# Changing an antibody against GroES

GroES is the bacterial co-chaperonin that forms a lid on the GroEL folding chamber. The site considered here is a stretch of strands and loops where hydrophobic side chains lie among many charged ones.

The target sequence: MRIKPLGDRVVIKRLEAEEKTKSGIVLPGSAKEKPQEAEIVAVGPGGLVDGKEVRMEVKVGDKVLFSKYSGTEVKLDGEEYTILRQNDILAIVE

The binder is an antibody Fv, which starts as: VH: QVQLKESGPGLVAPSQSLSITCTVSGFSLSRHVVHWVRQPPGKGLEWLGVIFLFGYTLYNSALMSRVSISKDNSKSQVFLKMKSLQTDDTAMYYCARNNRHAGFGRYRMDYWGQGTSVTVSS VL: QAVVTQESALTTSPGETVTLTCRSSTGAVTTSNYANWVQEKPDHLFTGLIGGTSNRFPGVPARFSGSLIGDKAALTITGAQTEDEAIYFCALGNRDSLVFGGGTKLTVL

Backbone model:
């Protein structure tokens, strides 16, 4: 089953924050404090949203930074996704 | 242990179609994006395309009229199909996964399959 | 479509520093090209080394580093070892496509 976002919404899936030293040791707890990075899984059509024309600037497969407290979490087939509006995406990571 | 394994027909006649299956283990196709890449004999690598988590695909524009990528998450399989094969489609064919770690950008192919050889010959 | 160009071959010695380069026919390489480096060892053993220009994948030795130097992406091996003898491919892309270079054969004598 798939989620099709409406309007200016996007579906994201969080990436794992991997905190390793140069020796490969994973530091406990540090992943909880990192900025939220995610992959764009689906993109809404944009268009007229709240009286304003919105052009979608993200694409499926983009890696993005997003506000931790934004959006609605959804579980589908045992996997967790977040549905956000494009305005809650802070940056595209190159 | 992460593994990808390609399985294909070996020999294909010109003008026929190719089907290759990439079977994965040690990770889930609901969490990892997969690419297809080929290497003609004595040449470099050529990216064929990618299938994203919800099945959205991108293809190499030079090949997109002939290439189709699909998957079945429950079978842990990714499929490459190509039609109208010619002798210059002879190559090793690989699948490769994107990792799921922060910090690597859009293309993150960490593990590759061993490849399967396809020869297009009459 | 962009053409991605690498040195065809380089020779180094154990302990030496060697730099492989990767250029694009369309202009200077930037972070928006997502430079990737892949190692091929016999027989057809491919392993990802670097993604996102400069980030090592887990388990890749620290002697491998990626960067931008001038208008090119670069892979630097600091203190080359005999097991580093391999073919190294770079890939440059955008949000719609990915193009590999022809590969650099590195010989370590």
């Amino acid at each position: 089953m798939r989620i099709k976002p409406l309007g200016d919404r996007v579906v994201i899936k969080r990436l794992e924050a991997e905190e390793k030293t140069k020796s490969g040791i994973v530091l406990p707890g540090s992943a909880k404090e990192k900025p939220q990075e995610a992959e764009i899984v689906a993109v809404g059509p944009g268009g007229l949203v709240d009286g304003k024309e919105v052009r979608m600037e993200v694409k499926v497969g983009d890696k993005v930074l997003f506000s931790k407290y934004s959006g609605t979490e959804v579980k589908l087939d045992g996997e967790e996704y977040t549905i956000l509006r494009q305005n809650d995406i802070l940056a595209i990571v190159e | 242990q992460v593994q990808l394994k390609e399985s294909g027909p070996g020999l294909v006649a010109p003008s026929q179609s190719l089907s290759i299956t990439c079977t994965v283990s040690g990770f889930s196709l609901s969490r990892h994006v997969v690419h297809w890449v080929r290497q003609p004999p004595g040449k470099g690598l050529e990216w064929l395309g990618v299938i994203f988590l919800f099945g959205y695909t991108l293809y190499n524009s030079a090949l997109m009229s002939r290439v189709s990528i699909s998957k079945d998450n429950s079978k842990s399989q990714v499929f490459l199909k190509m039609k109208s094969l010619q002798t210059d489609d002879t190559a090793m064919y690989y699948c490769a996964r994107n990792n799921r770690h922060a910090g690597f950008g859009r293309y993150r192919m960490d593990y590759w399959g061993q490849g399967t050889s396809v020869t297009v010959s009459s | 479509q962009a053409v991605v160009t690498q040195e065809s071959a380089l020779t180094t010695s154990p302990g030496e520093t060697v730099t492989l380069t990767c250029r694009s026919s369309t202009g200077a390489v930037t972070t928006s090209n997502y430079a990737n480096w892949v190692q091929e060892k016999p027989d057809h053993l491919f392993t990802g080394l670097i993604g996102g220009t400069s980030n090592r994948f887990p388990g890749v030795p620290a002697r491998f580093s990626g960067s931008l130097i001038g208008d090119k992406a670069a892979l630097t091996i600091t203190g080359a070892q005999t097991e580093d003898e391999a073919i190294y491919f770079c890939a440059l892309g955008n949000r719609d496509s990915l193009v590999f270079g022809g590969g650099t054969k590195l010989t370590v004598l």

H: and L: mark the binder's heavy and light chains, and residues without a prefix belong to GroES. Numbering runs sequentially along each chain rather than following an antibody scheme. All structures and binding changes here come from a computer model, and none has been measured.

At the start, CDR-H2 lies against I3, V41, V60 and Y81, CDR-H3 reaches E16, E39 and D62, and the light chain meets K59, D62 and E94. A script picks the changes, and each variant is built on and compared with the best design so far.

1. Where does H:F52->W with H:A102->R belong: stronger binder, weaker binder or no change? Weaker, the model predicts. In CDR-H2, the tryptophan covers V60 and G61 just as the phenylalanine did. In CDR-H3, the arginine keeps alanine's backbone hydrogen bond to E16 and its contact with E37, while also leaning on E16 and A17. These contacts don't explain the drop.

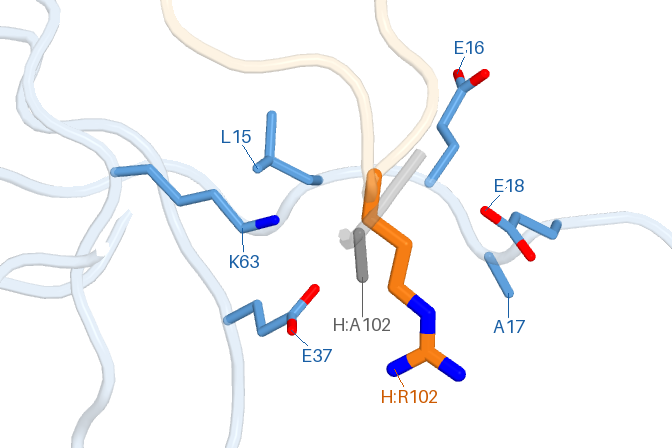
H:A102->R near E16, A17 and E37, with the old side chain in gray, the new one in orange and target residues in blue. Dashes in these pictures mark polar contacts in a single prediction; the discussion ignores those that don't recur across predictions.

2. Could H:F52->W, H:Y56->Q and H:A102->R together weaken the interaction? Unlikely; they are predicted to strengthen it, and all three are kept. In CDR-H2, H:Y56 touched only V60, whereas the glutamine also reaches A42 and V43 and hydrogen-bonds to the V43 backbone. The binder shifts, letting H:W52 add E39, V41 and a bond to the I40 backbone, while H:R102 bonds to the E16 backbone. Only the glutamine separates this variant from the first, so it makes the difference in this setting, perhaps by anchoring the loop to the target's main chain.

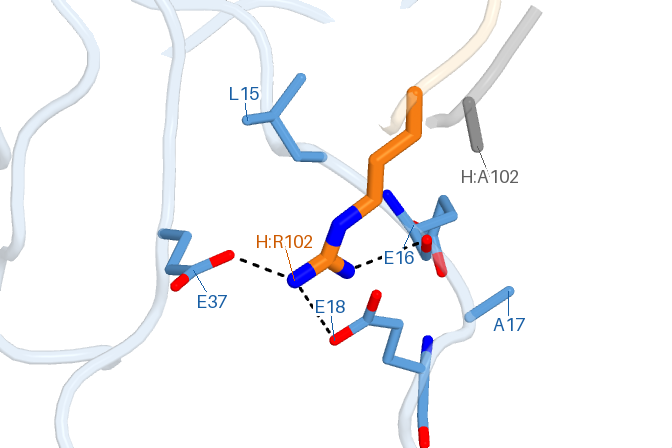
H:A102->R near E16, A17 and E37, with the old binder laid onto the new pose.

3. Does H:G55->D with L:S97->G reduce how well the binder holds on? No, the predicted hold becomes firmer, and both changes carry forward. Glycine at H:55 in CDR-H2 had no lasting contact, but aspartate forms a salt bridge with R2. L:97, in CDR-L3, stays off the target either way. The new charge pair is the likelier cause, though this variant cannot separate the two changes.

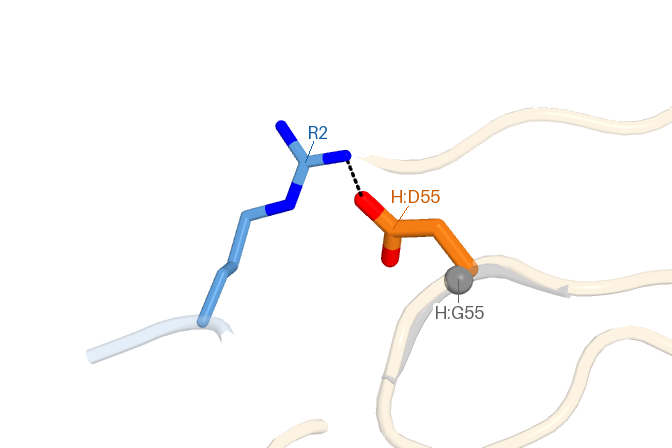
H:G55->D beside R2.

4. Does H:D55->L weaken or strengthen binding? It weakens it, according to the model. Leucine still rests against R2 but cannot pair with its charge, and nearby H:W52 and H:L53 lose some packing. As this is the only change, it suggests that the salt bridge is worth more than plain contact.

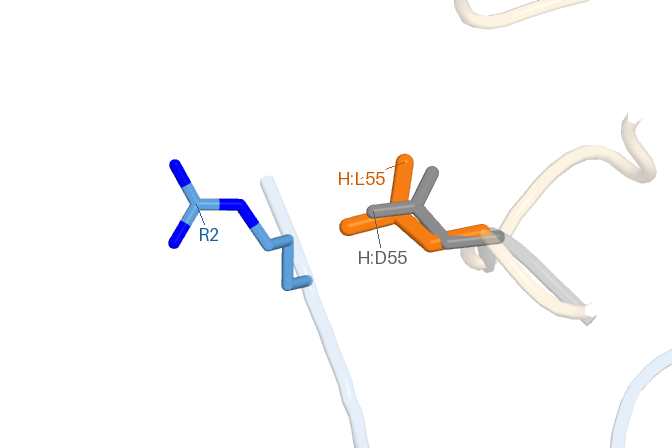
H:D55->L beside R2.

5. Is H:Q56->V with L:S32->H an improvement or a regression? A large predicted regression. Valine keeps V60 but gives up A42 and V43, including the backbone bond that its side chain cannot make. In CDR-L1, histidine bonds to the side chain of E94, where serine bonded to the backbone. The binder shifts, plausibly for want of the glutamine anchor, though either change could contribute.

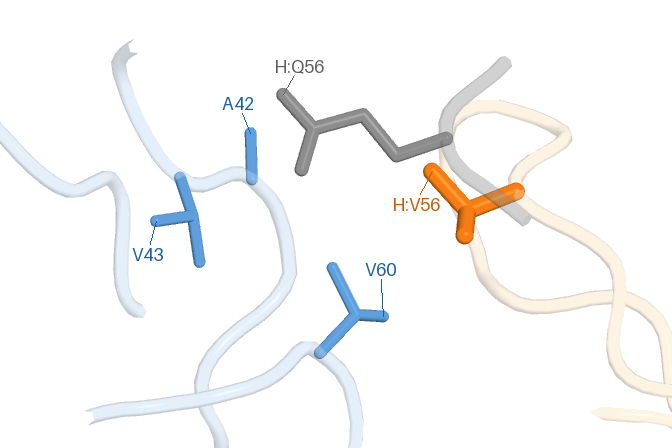
H:Q56->V near A42, V43 and V60.

6. We want a binder at least as good as the best design so far, so does H:D55->F with H:R106->L clear that bar? No, it is expected to fall short. Phenylalanine lies against R2 without the salt bridge. In CDR-H3, H:R106 paired with D62 and bonded to the G61 backbone, while leucine merely grazes E39. Both changes put a hydrophobic group in place of a charged partner, and both may cost something.

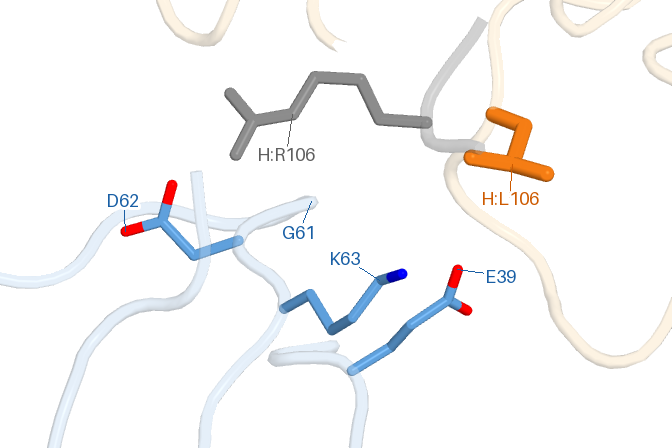
H:R106->L near E39, G61 and D62.

7. Do H:R102->Q, L:R95->H and L:D96->Y make a stronger binder, a weaker one or no difference? The prediction is a weaker one. H:R102, which by now pairs with E39, loses that salt bridge as a glutamine and bonds to the K13 backbone instead. In CDR-L3, histidine reduces the D62 salt bridge to a hydrogen bond and drops the bond to the E57 backbone. Tyrosine touches K59 without aspartate's charge. Neutral contacts seem poor substitutes here, but the blame cannot be divided.

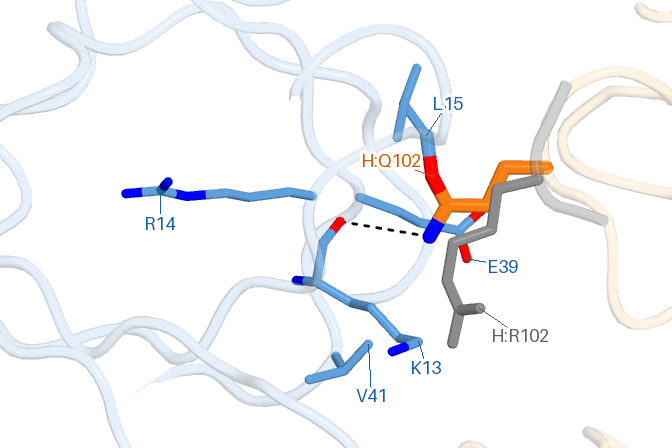
H:R102->Q near K13, L15 and E39.

8. Could L:A35->P weaken the interaction? Unlikely; modelled binding stays about the same. Neither residue makes lasting contact with GroES from this CDR-L1 position, and the loop appears to tolerate the stiffer proline. The best design so far keeps its alanine.

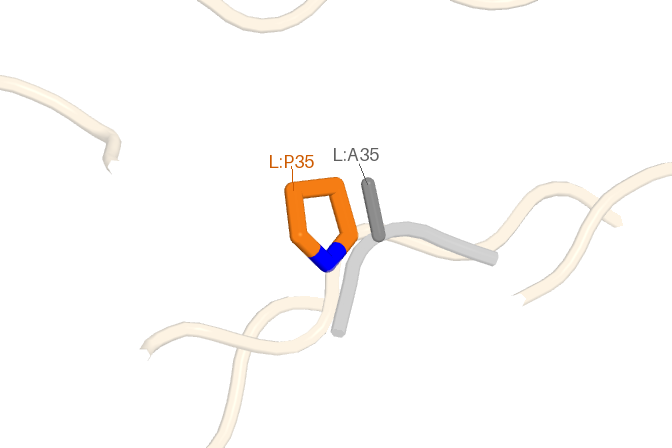
L:A35->P, with no target residue close enough to draw.

9. Does H:L58->V loosen the binder's hold? No, the computed hold is essentially unaffected. This CDR-H2 leucine has no consistent contact in the best design so far. Valine just brushes V60, while H:Q56 loses its own contact there. The position seems peripheral, and the change is not adopted.

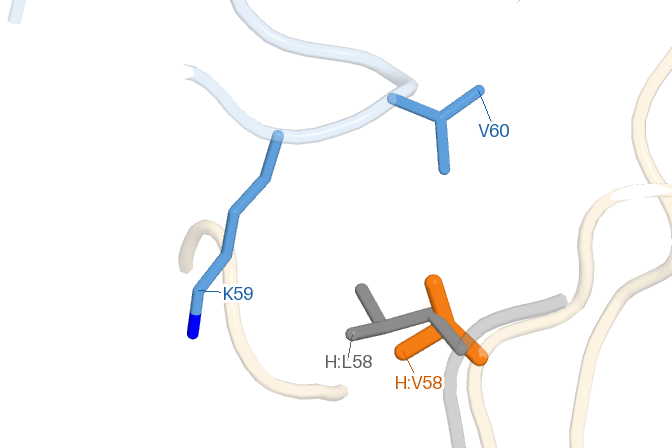
H:L58->V near K59 and V60.

10. Is binding stronger or weaker with H:T57->V? Neither; the prediction holds steady. Threonine and valine are similar in shape, and neither engages the target from this spot in CDR-H2. Elsewhere, L:R95 trades packing against K59 for I92. The threonine stays.

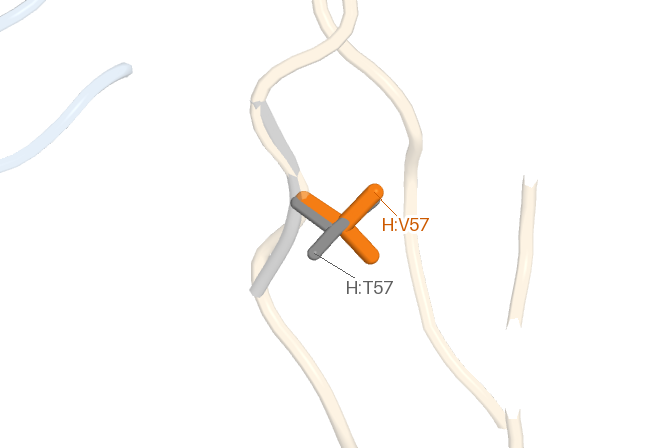
H:T57->V, with no target residue within drawing range.

11. Is H:F54->Y with H:L58->F a step forward or back? A long step back, in the model. H:F54 in CDR-H2 nestles among R2, I3, V41, A42, L76 and Y81. Tyrosine gains a hydrogen bond to Y81 but loses R2, A42 and L76, while the new ring at H:58 reaches K59. The mostly hydrophobic patch may have little room for a hydroxyl, although H:F58 could share the blame.

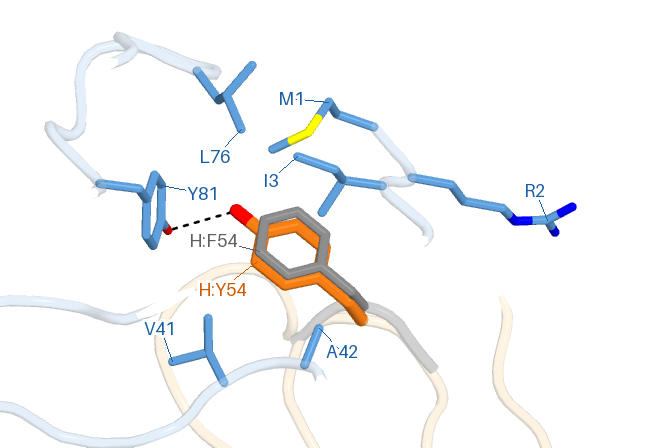
H:F54->Y among R2, I3, V41, A42, L76 and Y81.

12. Can H:R31->F, H:L53->F and H:F54->N at least match the best design so far? No, they are predicted to fall far short. H:R31 in CDR-H1 paired with E79 and bonded to the D77 backbone, H:L53 leaned on V41, and H:F54 filled the hydrophobic patch. The model cannot place this variant reliably, so its new contacts are unknown. Losing a charge pair and the central ring together is a plausible cause.

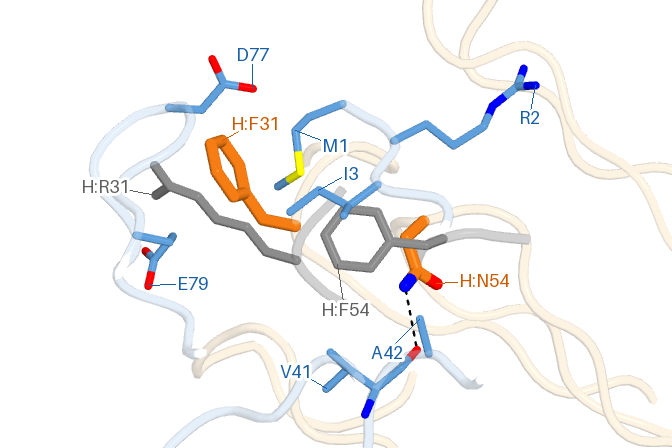
H:F54->N and H:R31->F, with I3, V41, D77 and E79 among the target residues drawn.

13. Which bin fits H:N99->G: stronger, weaker or unchanged? Stronger, by prediction, and the change is kept. Neither residue at this CDR-H3 position has steady contact with GroES, so the effect is presumably indirect. H:R102 leaves K13 and E39, forms a backbone hydrogen bond with E16, and pairs with E18 and E37. H:W52 trades E39 for V41, and H:S30 meets D77. Glycine allows backbone angles that other residues resist, which may let the loop settle more favorably.

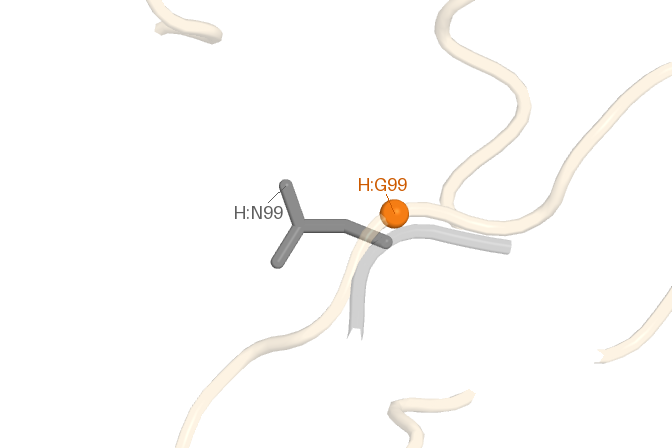
H:N99->G, with no target residue near enough to show.

14. Might H:W52->N, H:R102->Y and L:S32->R weaken the interaction? Yes, they are expected to weaken it greatly. Asparagine bonds to the V41 backbone but loses tryptophan's broad cover of V41, V60 and G61. Tyrosine touches only K13, abandoning E16, E18 and E37. The light-chain arginine bonds to the V93 backbone in place of E94's. The binder shifts, probably because hydrophobic packing and charge pairing are lost at once.

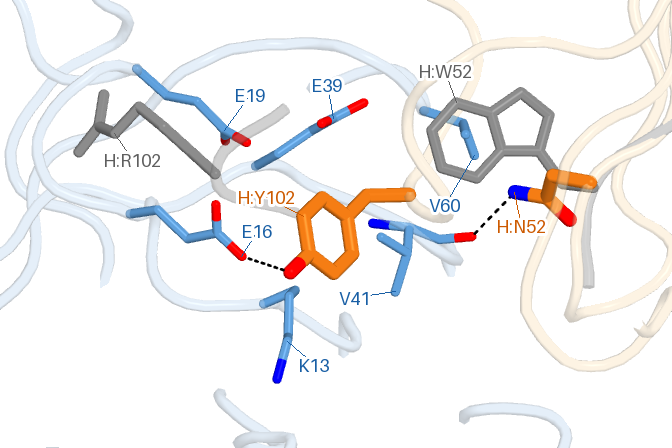
H:R102->Y and H:W52->N near K13, E16, V41 and V60, with the old binder laid onto the new pose.

15. Does H:L53->D with H:G105->H reduce the hold on GroES? Yes, the modelled hold is reduced. Aspartate stays against V41, as leucine did, and adds a hydrogen bond to Y81. In CDR-H3, histidine keeps glycine's backbone bond to E39 and adds a side-chain bond. The cost may lie in putting a charge beside hydrophobic V41, or in disturbing H:R102, which loses L15 and a bond to E16.

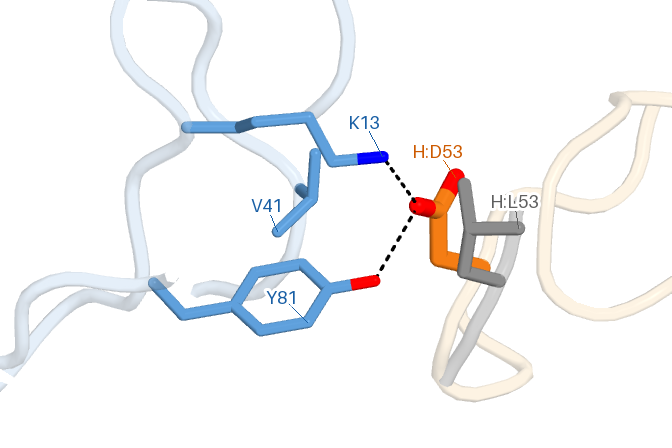
H:L53->D near K13, V41 and Y81.

16. Do H:D55->P, H:R102->F and H:F104->H weaken or strengthen binding? They weaken it sharply in the prediction. Proline loses R2, and the ring at H:102 settles against K13, E39 and V41, away from arginine's partners E18 and E37. H:F104 in CDR-H3 lay against K13, V41, E79 and Y81 and bonded to E39 through its backbone, but histidine keeps no steady contact. The binder shifts, and no single loss can be held responsible.

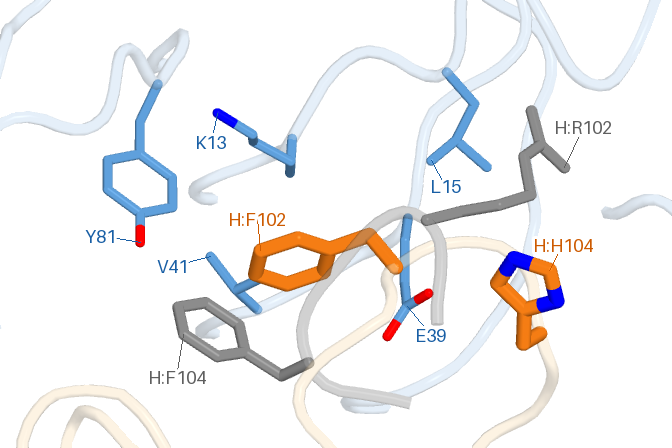
H:R102->F and H:F104->H near K13, E39, V41 and Y81, with the old binder laid onto the new pose.

17. Is H:Q56->L with L:S32->K an advance or a regression? A computed regression. Like valine earlier, leucine retains only V60, and the binder moves. Lysine touches E94 but lacks serine's bond to its backbone. The result fits a role for the glutamine's bond to V43, although both variants that remove it also alter L:32.

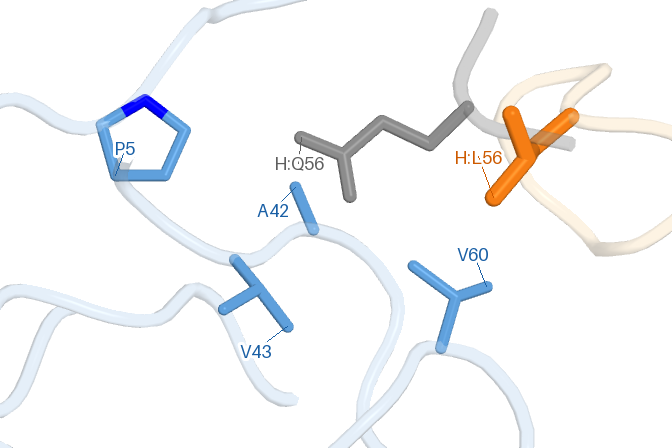
H:Q56->L near A42, V43 and V60.

18. Do H:F54->I, H:D55->E and L:S32->W keep the binder at least level with the best design so far? No, the model puts it far below. Isoleucine keeps V41, A42 and Y81 and adds V11, but loses R2, I3 and L76. Glutamate still touches R2, yet bonds to the M1 backbone instead of forming the salt bridge. Tryptophan lies against I92 and E94, trading serine's bond to the E94 backbone for one to its side chain. Shape and reach may matter as much as chemical class, though the changes are not separated.

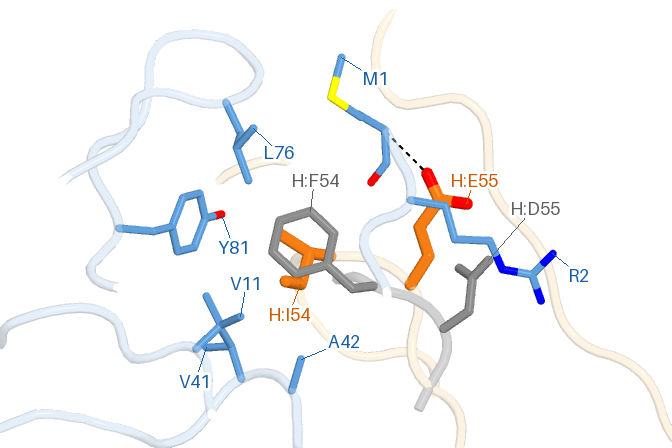
H:F54->I and H:D55->E near M1, R2, V11, V41 and L76.

The best design overall is variant 13, which is predicted to bind far better than the start and has a confidently modelled interface. It carries H:F52->W, H:G55->D, H:Y56->Q, H:N99->G, H:A102->R and L:S97->G.

Its sequence: VH: QVQLKESGPGLVAPSQSLSITCTVSGFSLSRHVVHWVRQPPGKGLEWLGVIWLFDQTLYNSALMSRVSISKDNSKSQVFLKMKSLQTDDTAMYYCARNGRHRGFGRYRMDYWGQGTSVTVSS VL: QAVVTQESALTTSPGETVTLTCRSSTGAVTTSNYANWVQEKPDHLFTGLIGGTSNRFPGVPARFSGSLIGDKAALTITGAQTEDEAIYFCALGNRDGLVFGGGTKLTVL

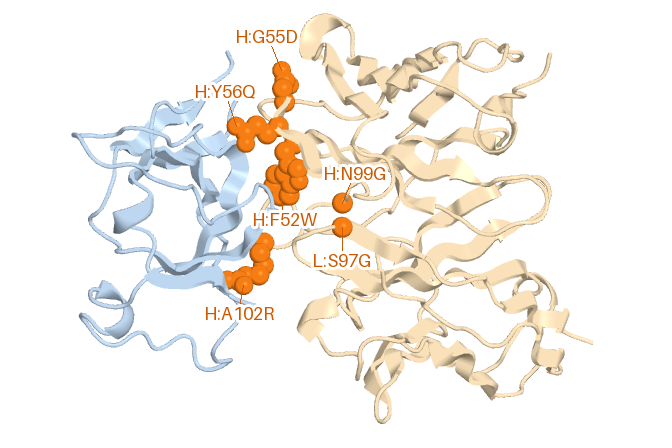
The final complex, with the target in pale blue, the binder in pale orange and side chains that differ from the start as orange spheres.

So what does GroES want from a binder? The predictions favor a hydrophobic center around V41: phenylalanine at H:54 reaching I3, L76 and Y81, supported by H:W52, H:L53 and H:F104. Beside it, they favor glutamine at H:56, which can bond to the V43 backbone. Around that center they favor opposite charges, with H:D55 facing R2, H:R31 facing E79, H:R102 near E18 and E37, H:R106 and L:R95 facing D62, and L:D96 facing K59. Glycine suits H:99, apparently by letting CDR-H3 rearrange. The changes at H:56, H:55 and H:99 are the ones tested in isolation, while the other preferences rest on contacts and combined changes.

The predictions argue against neutralizing those charge pairs or adding polar groups to the hydrophobic center, even when a new hydrogen bond results. Every variant with a larger residue at L:32 also fares worse, though always alongside other changes. The substitutions tried alone at L:35, H:57 and H:58 make little predicted difference.